# Designing an antibody Fv against a bacterial DUF3126 protein

The target, a bacterial DUF3126 domain-containing protein: MDKQEIAKLQDYLRRKFGNTTIKLTPNPRRREMIEVNLGDEQIGTLYKDVEDGETSYTVTISILDIDLEE

The starting Fv: VH: QVQLVQSGAEVKKPGSSVKVSCKASGGTFSSYDIHWVRQAPGQGLEWMGGISPESGLADYNQRFKGRVTITADESTSTAYMELSSLRSEDTAVYYCAREKNLNHIPLYFDYWGQGTLVTVSS VL: DIVMTQTPLSLSVTPGQPASISCRSSQSLKPLSGAARLHWYLQKPGQSPQLLIYFASYRASGVPDRFSGSGSGTDFTLKISRVEAEDVGVYYCMQLLSSSATFGQGTKLEIK

The two are predicted to dock like this:
Amino acid sequence: MDKQEIAKLQDYLRRKFGNTTIKLTPNPRRREMIEVNLGDEQIGTLYKDVEDGETSYTVTISILDIDLEE
Amino acid sequence: QVQLVQSGAEVKKPGSSVKVSCKASGGTFSSYDIHWVRQAPGQGLEWMGGISPESGLADYNQRFKGRVTITADESTSTAYMELSSLRSEDTAVYYCAREKNLNHIPLYFDYWGQGTLVTVSS
Amino acid sequence: DIVMTQTPLSLSVTPGQPASISCRSSQSLKPLSGAARLHWYLQKPGQSPQLLIYFASYRASGVPDRFSGSGSGTDFTLKISRVEAEDVGVYYCMQLLSSSATFGQGTKLEIK
Repeated sequence: MDKQEIAKLQDYLRRKFGNTTIKLTPNPRRREMIEVNLGDEQIGTLYKDVEDGETSYTVTISILDIDLEE
Repeated sequence: QVQLVQSGAEVKKPGSSVKVSCKASGGTFSSYDIHWVRQAPGQGLEWMGGISPESGLADYNQRFKGRVTITADESTSTAYMELSSLRSEDTAVYYCAREKNLNHIPLYFDYWGQGTLVTVSS
Repeated sequence: DIVMTQTPLSLSVTPGQPASISCRSSQSLKPLSGAARLHWYLQKPGQSPQLLIYFASYRASGVPDRFSGSGSGTDFTLKISRVEAEDVGVYYCMQLLSSSATFGQGTKLEIK
């Protein structure tokens, strides 16, 4: 996924969630995985999906049980 | 039970290279990132870099950029760290460590190799 | 770059007495509402590091309850309520907020 596509997705997510700290970065050790960050904190992943010539994107927010305990 | 077994101690001359191996057993090799951490005599722990075995992609501490190459071979469940252009300051124990993760969120290093002493003598 | 600073760098303790080790990070290791990405390792003499405390306050498997961890986004403490001879070694805090790790300088614990 190239830089322009990532920038579009980042702008979309920032607008959609009203949060300018959302940052998308390619994972340095995993092909095709985009880290979804709030500032420096990774909160999930973004993958590009292509099905029957159509493109969509899936964002997964991962919640660790430990994080619920504060 | 998970084990990380490293290759034996090495003595090297300045300017040469060393390649240390780290063989994993007792778990799924490809699912866990492998990190390399070194410790000079009487000094603390210094992170060198890490690799995801399933992708074969590595990233590095910029301090070592250009001198360190980290690779993995899924067929033998073995990770490798190669350090080139050796200097006396590279004399250290080199550890491999496994990173536990949940859904690609990094957690901590849960298992460590026994360490490999590399001595660079002039 | 996240810098991890430990104090003290060396600690000499009478057996049965408490010990306290501080770790400070140059930036927050705490998610907005989650556990801090700060871990403690013990390296006993002649051994590899081993996990002691994860996410600031959770004891790893087999770690005695005399070990406890606490802290906030940048300031963390490891406590040993009663030091025993087998606790000798070097204690390291480590951050793993993302893909790269950083260790504190280490705190050497000795028995006097």

At one end of the site, a target loop presents Arg29, Arg30 and Arg31, mainly to VH. Elsewhere, the target offers hydrophobic Ile43, Leu64 and Ile66, and turns acidic Glu41, Asp67 and Glu70 toward VL.

Binder residues carry a VH or VL label and are numbered sequentially along each chain; unlabelled residues are the target's. All structures here are computed, so read every effect on binding as a prediction, not a measurement.

## Step 1

Problem: Does VH D33P + VL P31L retain, exceed or fall short of the starting design's binding?

Solution: It is predicted to fall far short. VH Asp33 originally forms salt bridges with Arg29 and Arg30, while VL Pro31 rests against Glu41. The variant cannot be placed reliably on the target. Losing the acid is a plausible cause, though either mutation could contribute.

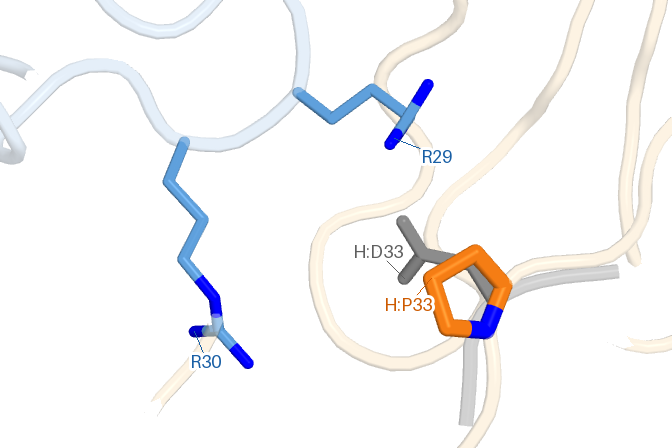
VH D33P beside target Arg29 and Arg30, with the old side chain gray, the new one orange and target residues blue. In every panel, a dashed line is a polar contact in that particular model; some don't hold up in repeat predictions, and the text doesn't count them.

## Step 2

Problem: How does VL L32F + VL S99A rate as a modification to binding?

Solution: Neutral, most likely. VL Phe32 exchanges a backbone hydrogen bond to Glu41 for contact with Leu38. VL Ala99 keeps serine's contact with Pro28 and its backbone hydrogen bond to Arg29, which needs no hydroxyl. The starting design stays.

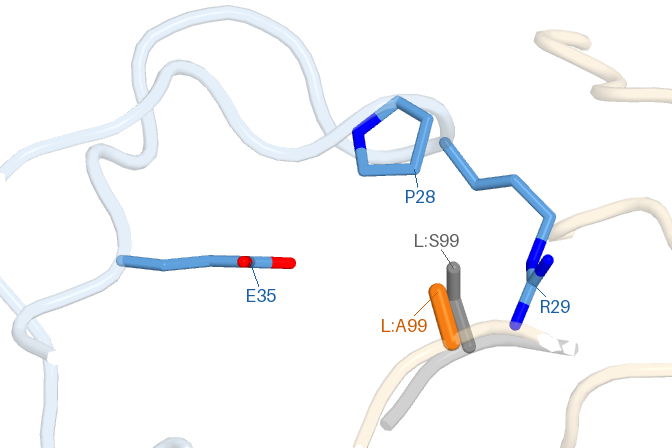
VL S99A near target Pro28, Arg29 and Glu35.

## Step 3

Problem: Does VH D33R + VH L57I damage the interface?

Solution: Yes, binding likely suffers. VH Asp33 pairs with Arg29 and Arg30 beforehand, and VH Leu57 lies against Arg29 and Arg31. The new contacts are uncertain, but another positive charge among these arginines probably repels them.

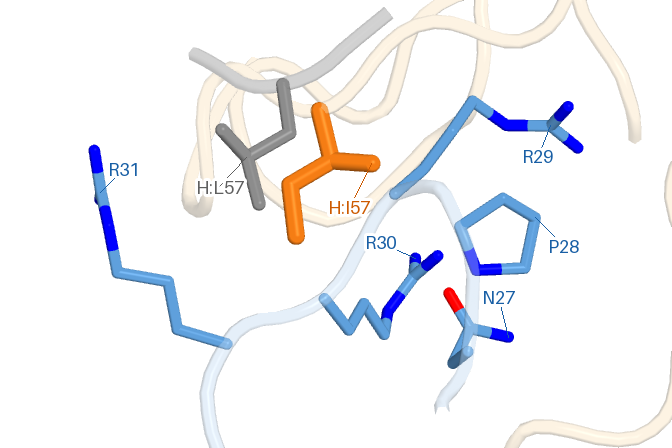
VH L57I, with the variant laid onto the earlier design's pose, beside target Asn27 through Arg31.

## Step 4

Problem: Does VH H104F + VL L32F compromise binding?

Solution: No, predicted binding is intact. VH Phe104 loses histidine's hydrogen bond to Arg30 but still lies against Arg30 and Met33, suggesting that one ring can stand in for the other. VL Phe32 gives up the backbone bond to Glu41 and only grazes it. Neither mutation is kept.

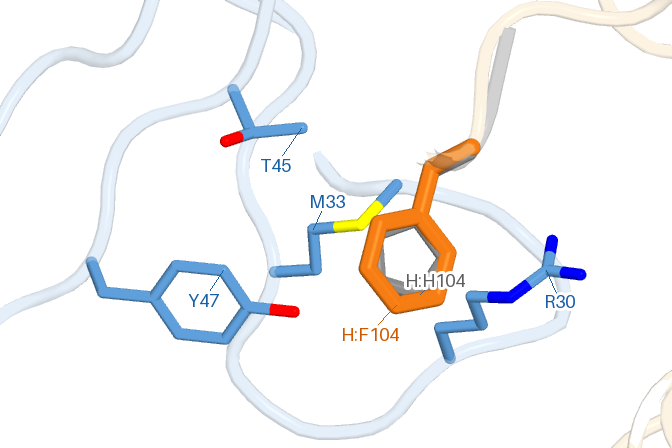
VH H104F among target Arg30, Met33, Thr45 and Tyr47.

## Step 5

Problem: The budget covers only variants that improve binding. Does VL S33N + VL S99A qualify?

Solution: It doesn't; predicted binding is flat. VL residue 33 hardly reaches Asp67 and Glu70 as either serine or asparagine, and VL Ala99 again preserves the Pro28 and Arg29 contacts. VH Ser55 loses its backbone bond to Arg31 at no evident cost.

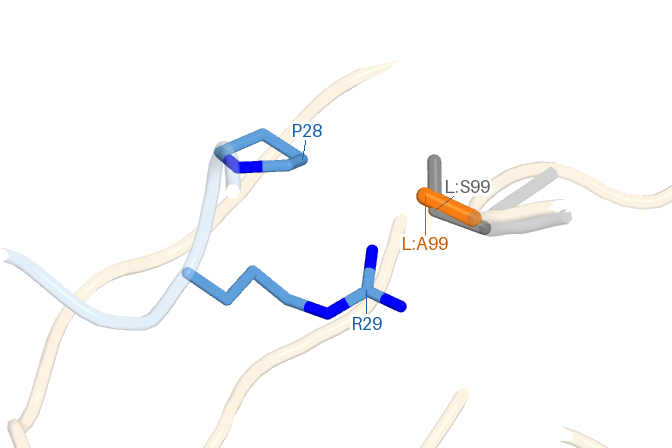
VL S99A beside target Pro28 and Arg29.

## Step 6

Problem: What does VH S55T + VH L57D do to the interaction with the target?

Solution: It tightens the modelled interaction. VH Thr55 keeps serine's hydrogen bond to the Arg29 backbone, loses the bond to Arg31 and adds contact with Arg30. VH Asp57 touches Arg29 and Arg31 as leucine did; its charge may suit this basic loop even without a salt bridge. Neither mutation can be credited alone, and both enter the best design so far.

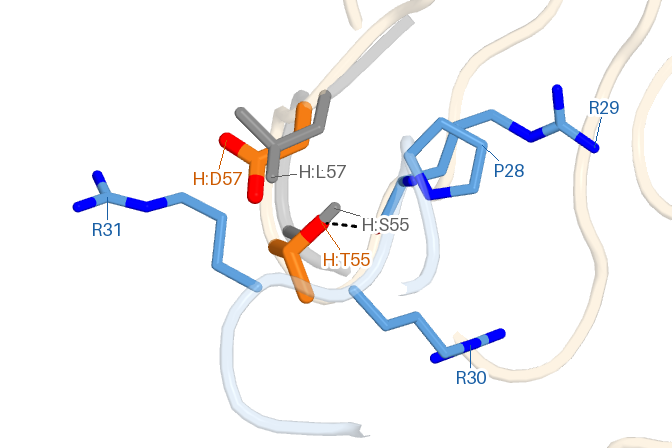
VH S55T + VH L57D along target Pro28 through Arg31.

## Step 7

Problem: Does VH E54K + VH D57L retain, exceed or fall short of the binding of the best design so far?

Solution: It falls far short in the prediction, with no dependable bound structure. Lysine replaces VH Glu54, a salt-bridge partner of Arg30, and leucine removes the acid beside Arg29 and Arg31. Both changes probably weaken the attraction to this loop.

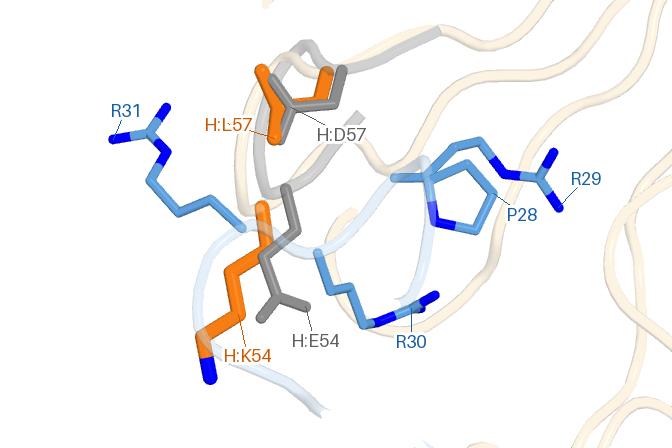
VH E54K + VH D57L along target Pro28 through Arg31.

## Step 8

Problem: How would you rate the effect of VL P31A + VL S99A on binding?

Solution: Neutral, most likely. VL Ala31 keeps proline's contact with Glu41, adds a backbone hydrogen bond to it and reaches Leu38. VL Ala99 behaves as before. The extra contacts bring no clear advantage, so the pair is dropped.

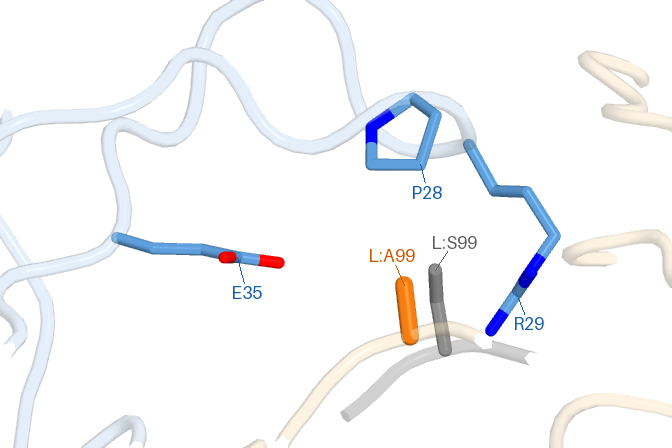
VL S99A with target Pro28, Arg29 and Glu35.

## Step 9

Problem: Would VH I105H + VL Y58M damage the interface?

Solution: No, binding likely holds. VH His105 retains isoleucine's contacts with Ile43, Ser62 and Leu64, loses Gln42 and hydrogen-bonds to the Ser62 backbone. VL Met58 covers Ile66 as tyrosine did, so a ring may be unnecessary there. The best design so far is unchanged.

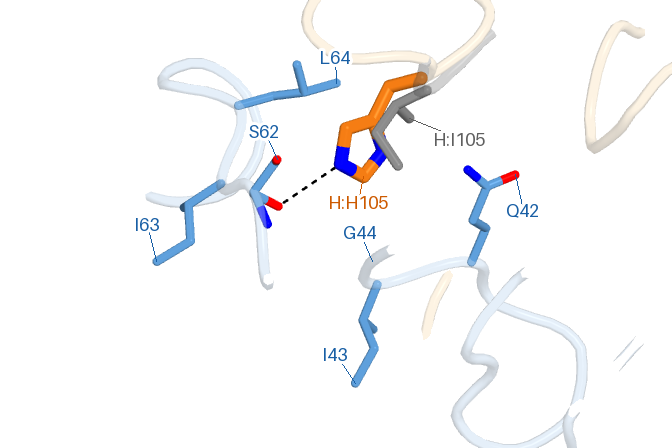
VH I105H among target Gln42, Ile43, Ser62 and Leu64.

## Step 10

Problem: Is binding compromised by VH D33P + VH E99W?

Solution: Yes, predicted binding is severely compromised. VH Asp33 forms salt bridges with Arg29 and Arg30, and VH Glu99 with Arg29. Neither replacement can supply that charge, which may explain why no convincing complex emerges.

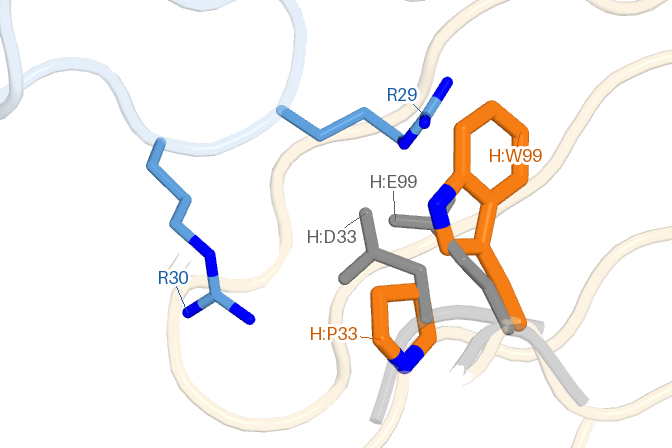
VH D33P + VH E99W, with the variant superimposed on the earlier design's pose, near target Arg29 and Arg30.

## Step 11

Problem: If only improvements are worth making, does VH E54W + VL A35N qualify?

Solution: It doesn't; predicted binding drops sharply. Beforehand, VH Glu54 pairs with Arg30, while VL Ala35 touches Glu70 and bonds through its backbone to Asp67. The variant's placement is unresolved. As in step 7, removal of VH Glu54 is a suspect, but it is not isolated.

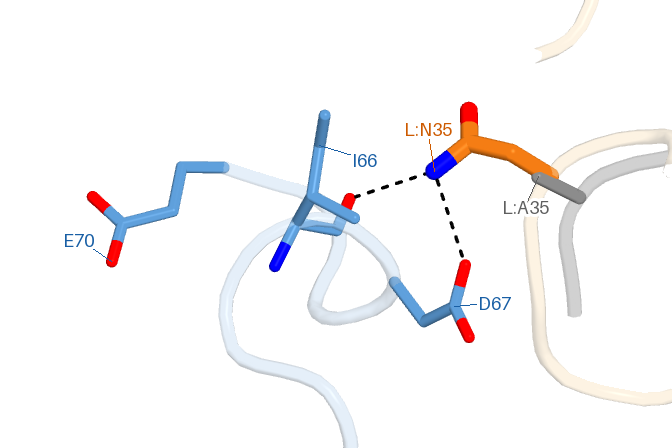
VL A35N near target Ile66, Asp67 and Glu70.

## Step 12

Problem: What happens to the interaction with VH D57W + VH H104M?

Solution: It is predicted to loosen. VH Trp57 still meets Arg29 and Arg31, but without a negative charge. VH Met104 stays against Arg30 and Met33 but lacks the backbone bond to Gln42 that histidine makes in the best design so far. Either loss could matter.

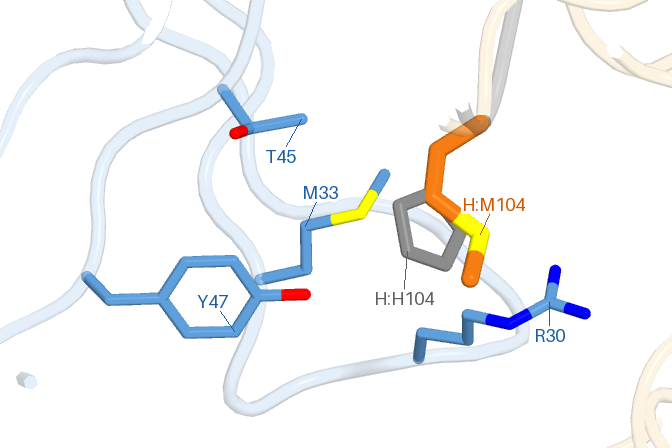
VH H104M among target Arg30, Met33, Thr45 and Tyr47.

## Step 13

Problem: Does VH G50L + VL F55L match, exceed or fall short of the best design so far?

Solution: Its computed binding falls far short, and its position on the target is unclear. VH Gly50 sits just within reach of Arg29, so leucine may crowd that space. VL Phe55 rests on Ile66, which leucine may cover less well.

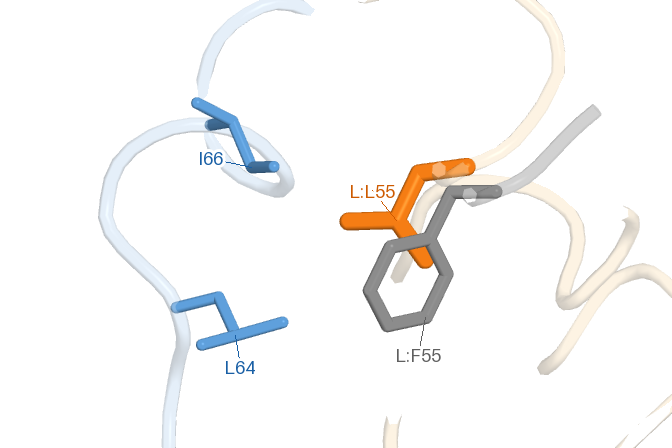
VL F55L beside target Leu64 and Ile66.

## Step 14

Problem: How does VH A58S + VL G34R rate as a change to binding?

Solution: Neutral, most likely. Both original residues make only marginal contact. VH Ser58 gains a backbone hydrogen bond to Arg31, and VL Arg34 leans against Asp67 without forming a salt bridge. Placing opposite charges together does not guarantee a gain, and the pair is left behind.

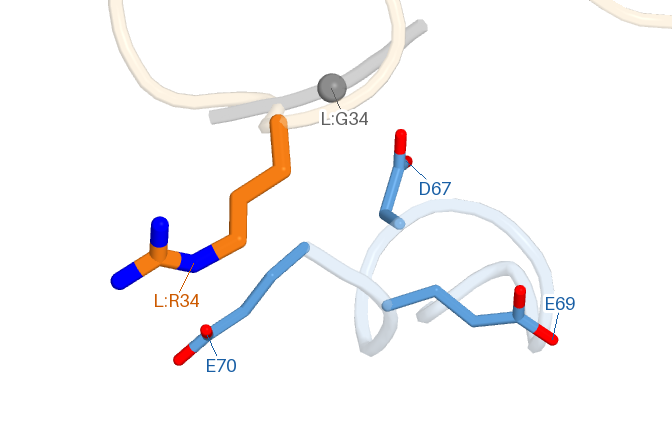
VL G34R near target Asp67, Glu69 and Glu70.

## Step 15

Problem: Can you tell whether VH H104F + VL P31Y damages the interface?

Solution: It likely benefits binding instead, and both mutations join the best design so far. VH Phe104 keeps the Arg30, Met33 and Gln42 contacts and adds Thr45. Where proline met only Glu41, VL Tyr31 also reaches Leu38 and Thr21, hydrogen-bonding to Thr21 and, through its backbone, to Glu41. VL Lys30 loses its salt bridge to Glu70. The neutral result in step 4 hints that tyrosine matters more, but the background and partner mutation differ.

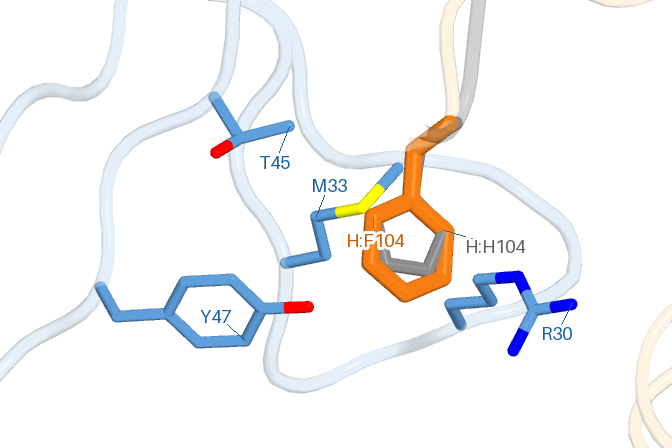
VH H104F beside target Arg30, Met33, Thr45 and Tyr47.

## Step 16

Problem: Does VH F104W + VL L97Y compromise binding?

Solution: Yes, modelled binding is compromised. VH Trp104 still contacts Arg30, Met33 and Thr45 but loses the backbone bond to Gln42. VL Tyr97 meets Asp40 and Glu41 as leucine did. Hydrogen bonds from VL Gln27 to Asp40 and VL Tyr31 to Thr21 disappear, suggesting that the added bulk shifts the fit.

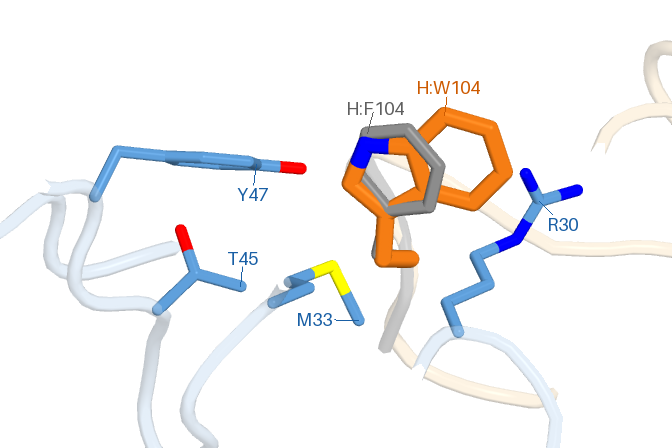
VH F104W among target Arg30, Met33, Thr45 and Tyr47.

## Step 17

Problem: On a budget reserved for stronger binders, does VH D59W + VL Y31R qualify?

Solution: It doesn't; expected binding falls steeply. VH Trp59 touches Arg29 but loses aspartate's salt bridge to it and the Pro28 contact. The bridge from VH Glu54 to Arg30 also goes. VL Arg31 stays against Glu41 and bonds to the Gln42 backbone, abandoning Thr21 and Leu38. Losses in both regions probably contribute.

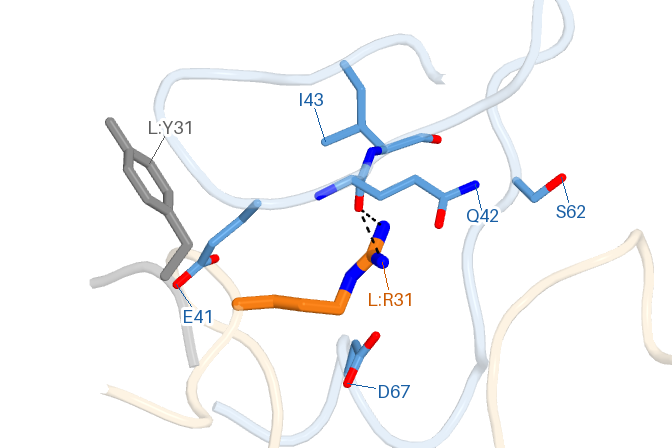
VL Y31R, with the old binder laid onto the new pose, near target Glu41, Gln42, Ile43, Ser62 and Asp67.

## Step 18

Problem: What does VL A35I + VL R37K do to the interaction?

Solution: It greatly loosens the predicted interaction. VL Ile35 preserves alanine's contact with Ile66 and backbone bond to Asp67. VL Arg37 forms salt bridges with both Glu41 and Asp67, whereas lysine merely brushes Glu41. Arginine's broad guanidinium group may span the acids in a way lysine cannot, although isoleucine's bulk could also interfere.

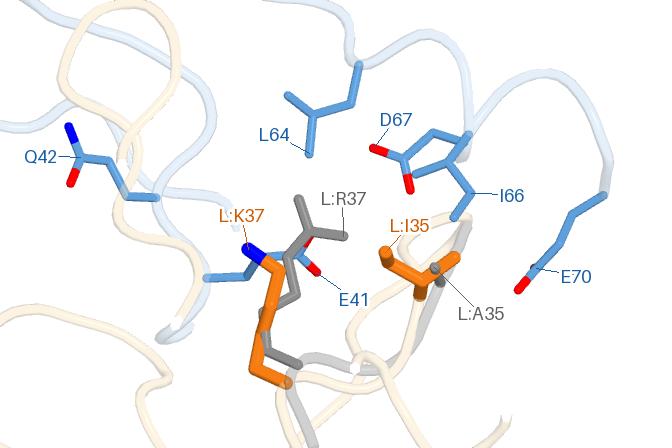
VL A35I + VL R37K near target Glu41, Leu64, Ile66 and Asp67.

## The final design

The best design overall carries VH S55T + VH L57D + VH H104F + VL P31Y: VH: QVQLVQSGAEVKKPGSSVKVSCKASGGTFSSYDIHWVRQAPGQGLEWMGGISPETGDADYNQRFKGRVTITADESTSTAYMELSSLRSEDTAVYYCAREKNLNFIPLYFDYWGQGTLVTVSS VL: DIVMTQTPLSLSVTPGQPASISCRSSQSLKYLSGAARLHWYLQKPGQSPQLLIYFASYRASGVPDRFSGSGSGTDFTLKISRVEAEDVGVYYCMQLLSSSATFGQGTKLEIK

It is predicted to bind far better than the starting Fv, with moderate confidence in the modelled interface.

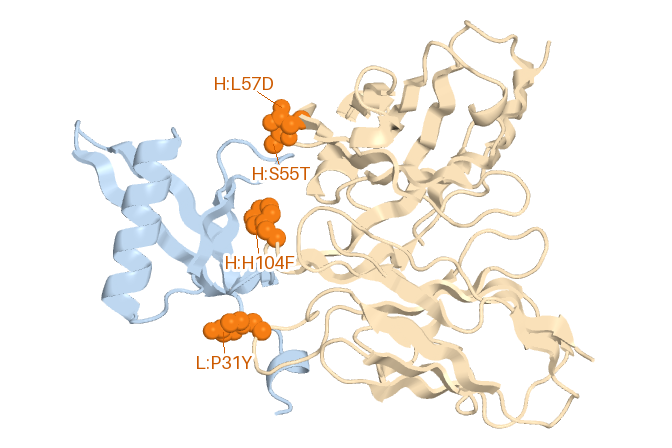
The final complex, with the target pale blue, the binder pale orange and side chains that differ from the start as orange spheres.

## What this target wants

Because mutations come in pairs, preferences at single positions are inferences. Above all, the predictions favor acids around target Arg29 and Arg30: VH Asp33, VH Glu54, VH Asp59 and VH Glu99 form salt bridges, with VH Thr55 and VH Asp57 alongside. Target Glu41 and Asp67 call for the opposite charge, apparently as arginine at VL 37.

The predictions also favor tyrosine at VL 31, reaching Thr21 and Leu38, together with phenylalanine at VH 104 against Met33 and Thr45. Hydrophobic VH Leu102, VH Ile105, VH Leu107 and VL Phe55 cover the patch around Leu64 and Ile66, though histidine is tolerated at VH 105. VL 32, VL 58 and VL 99 also accept some change.

They disfavor removing or reversing the VH acids, and variants that add bulk at VH 50 or VL 35, or at VH 104 and VL 97 together. Extra contacts alone do not reliably improve predicted binding.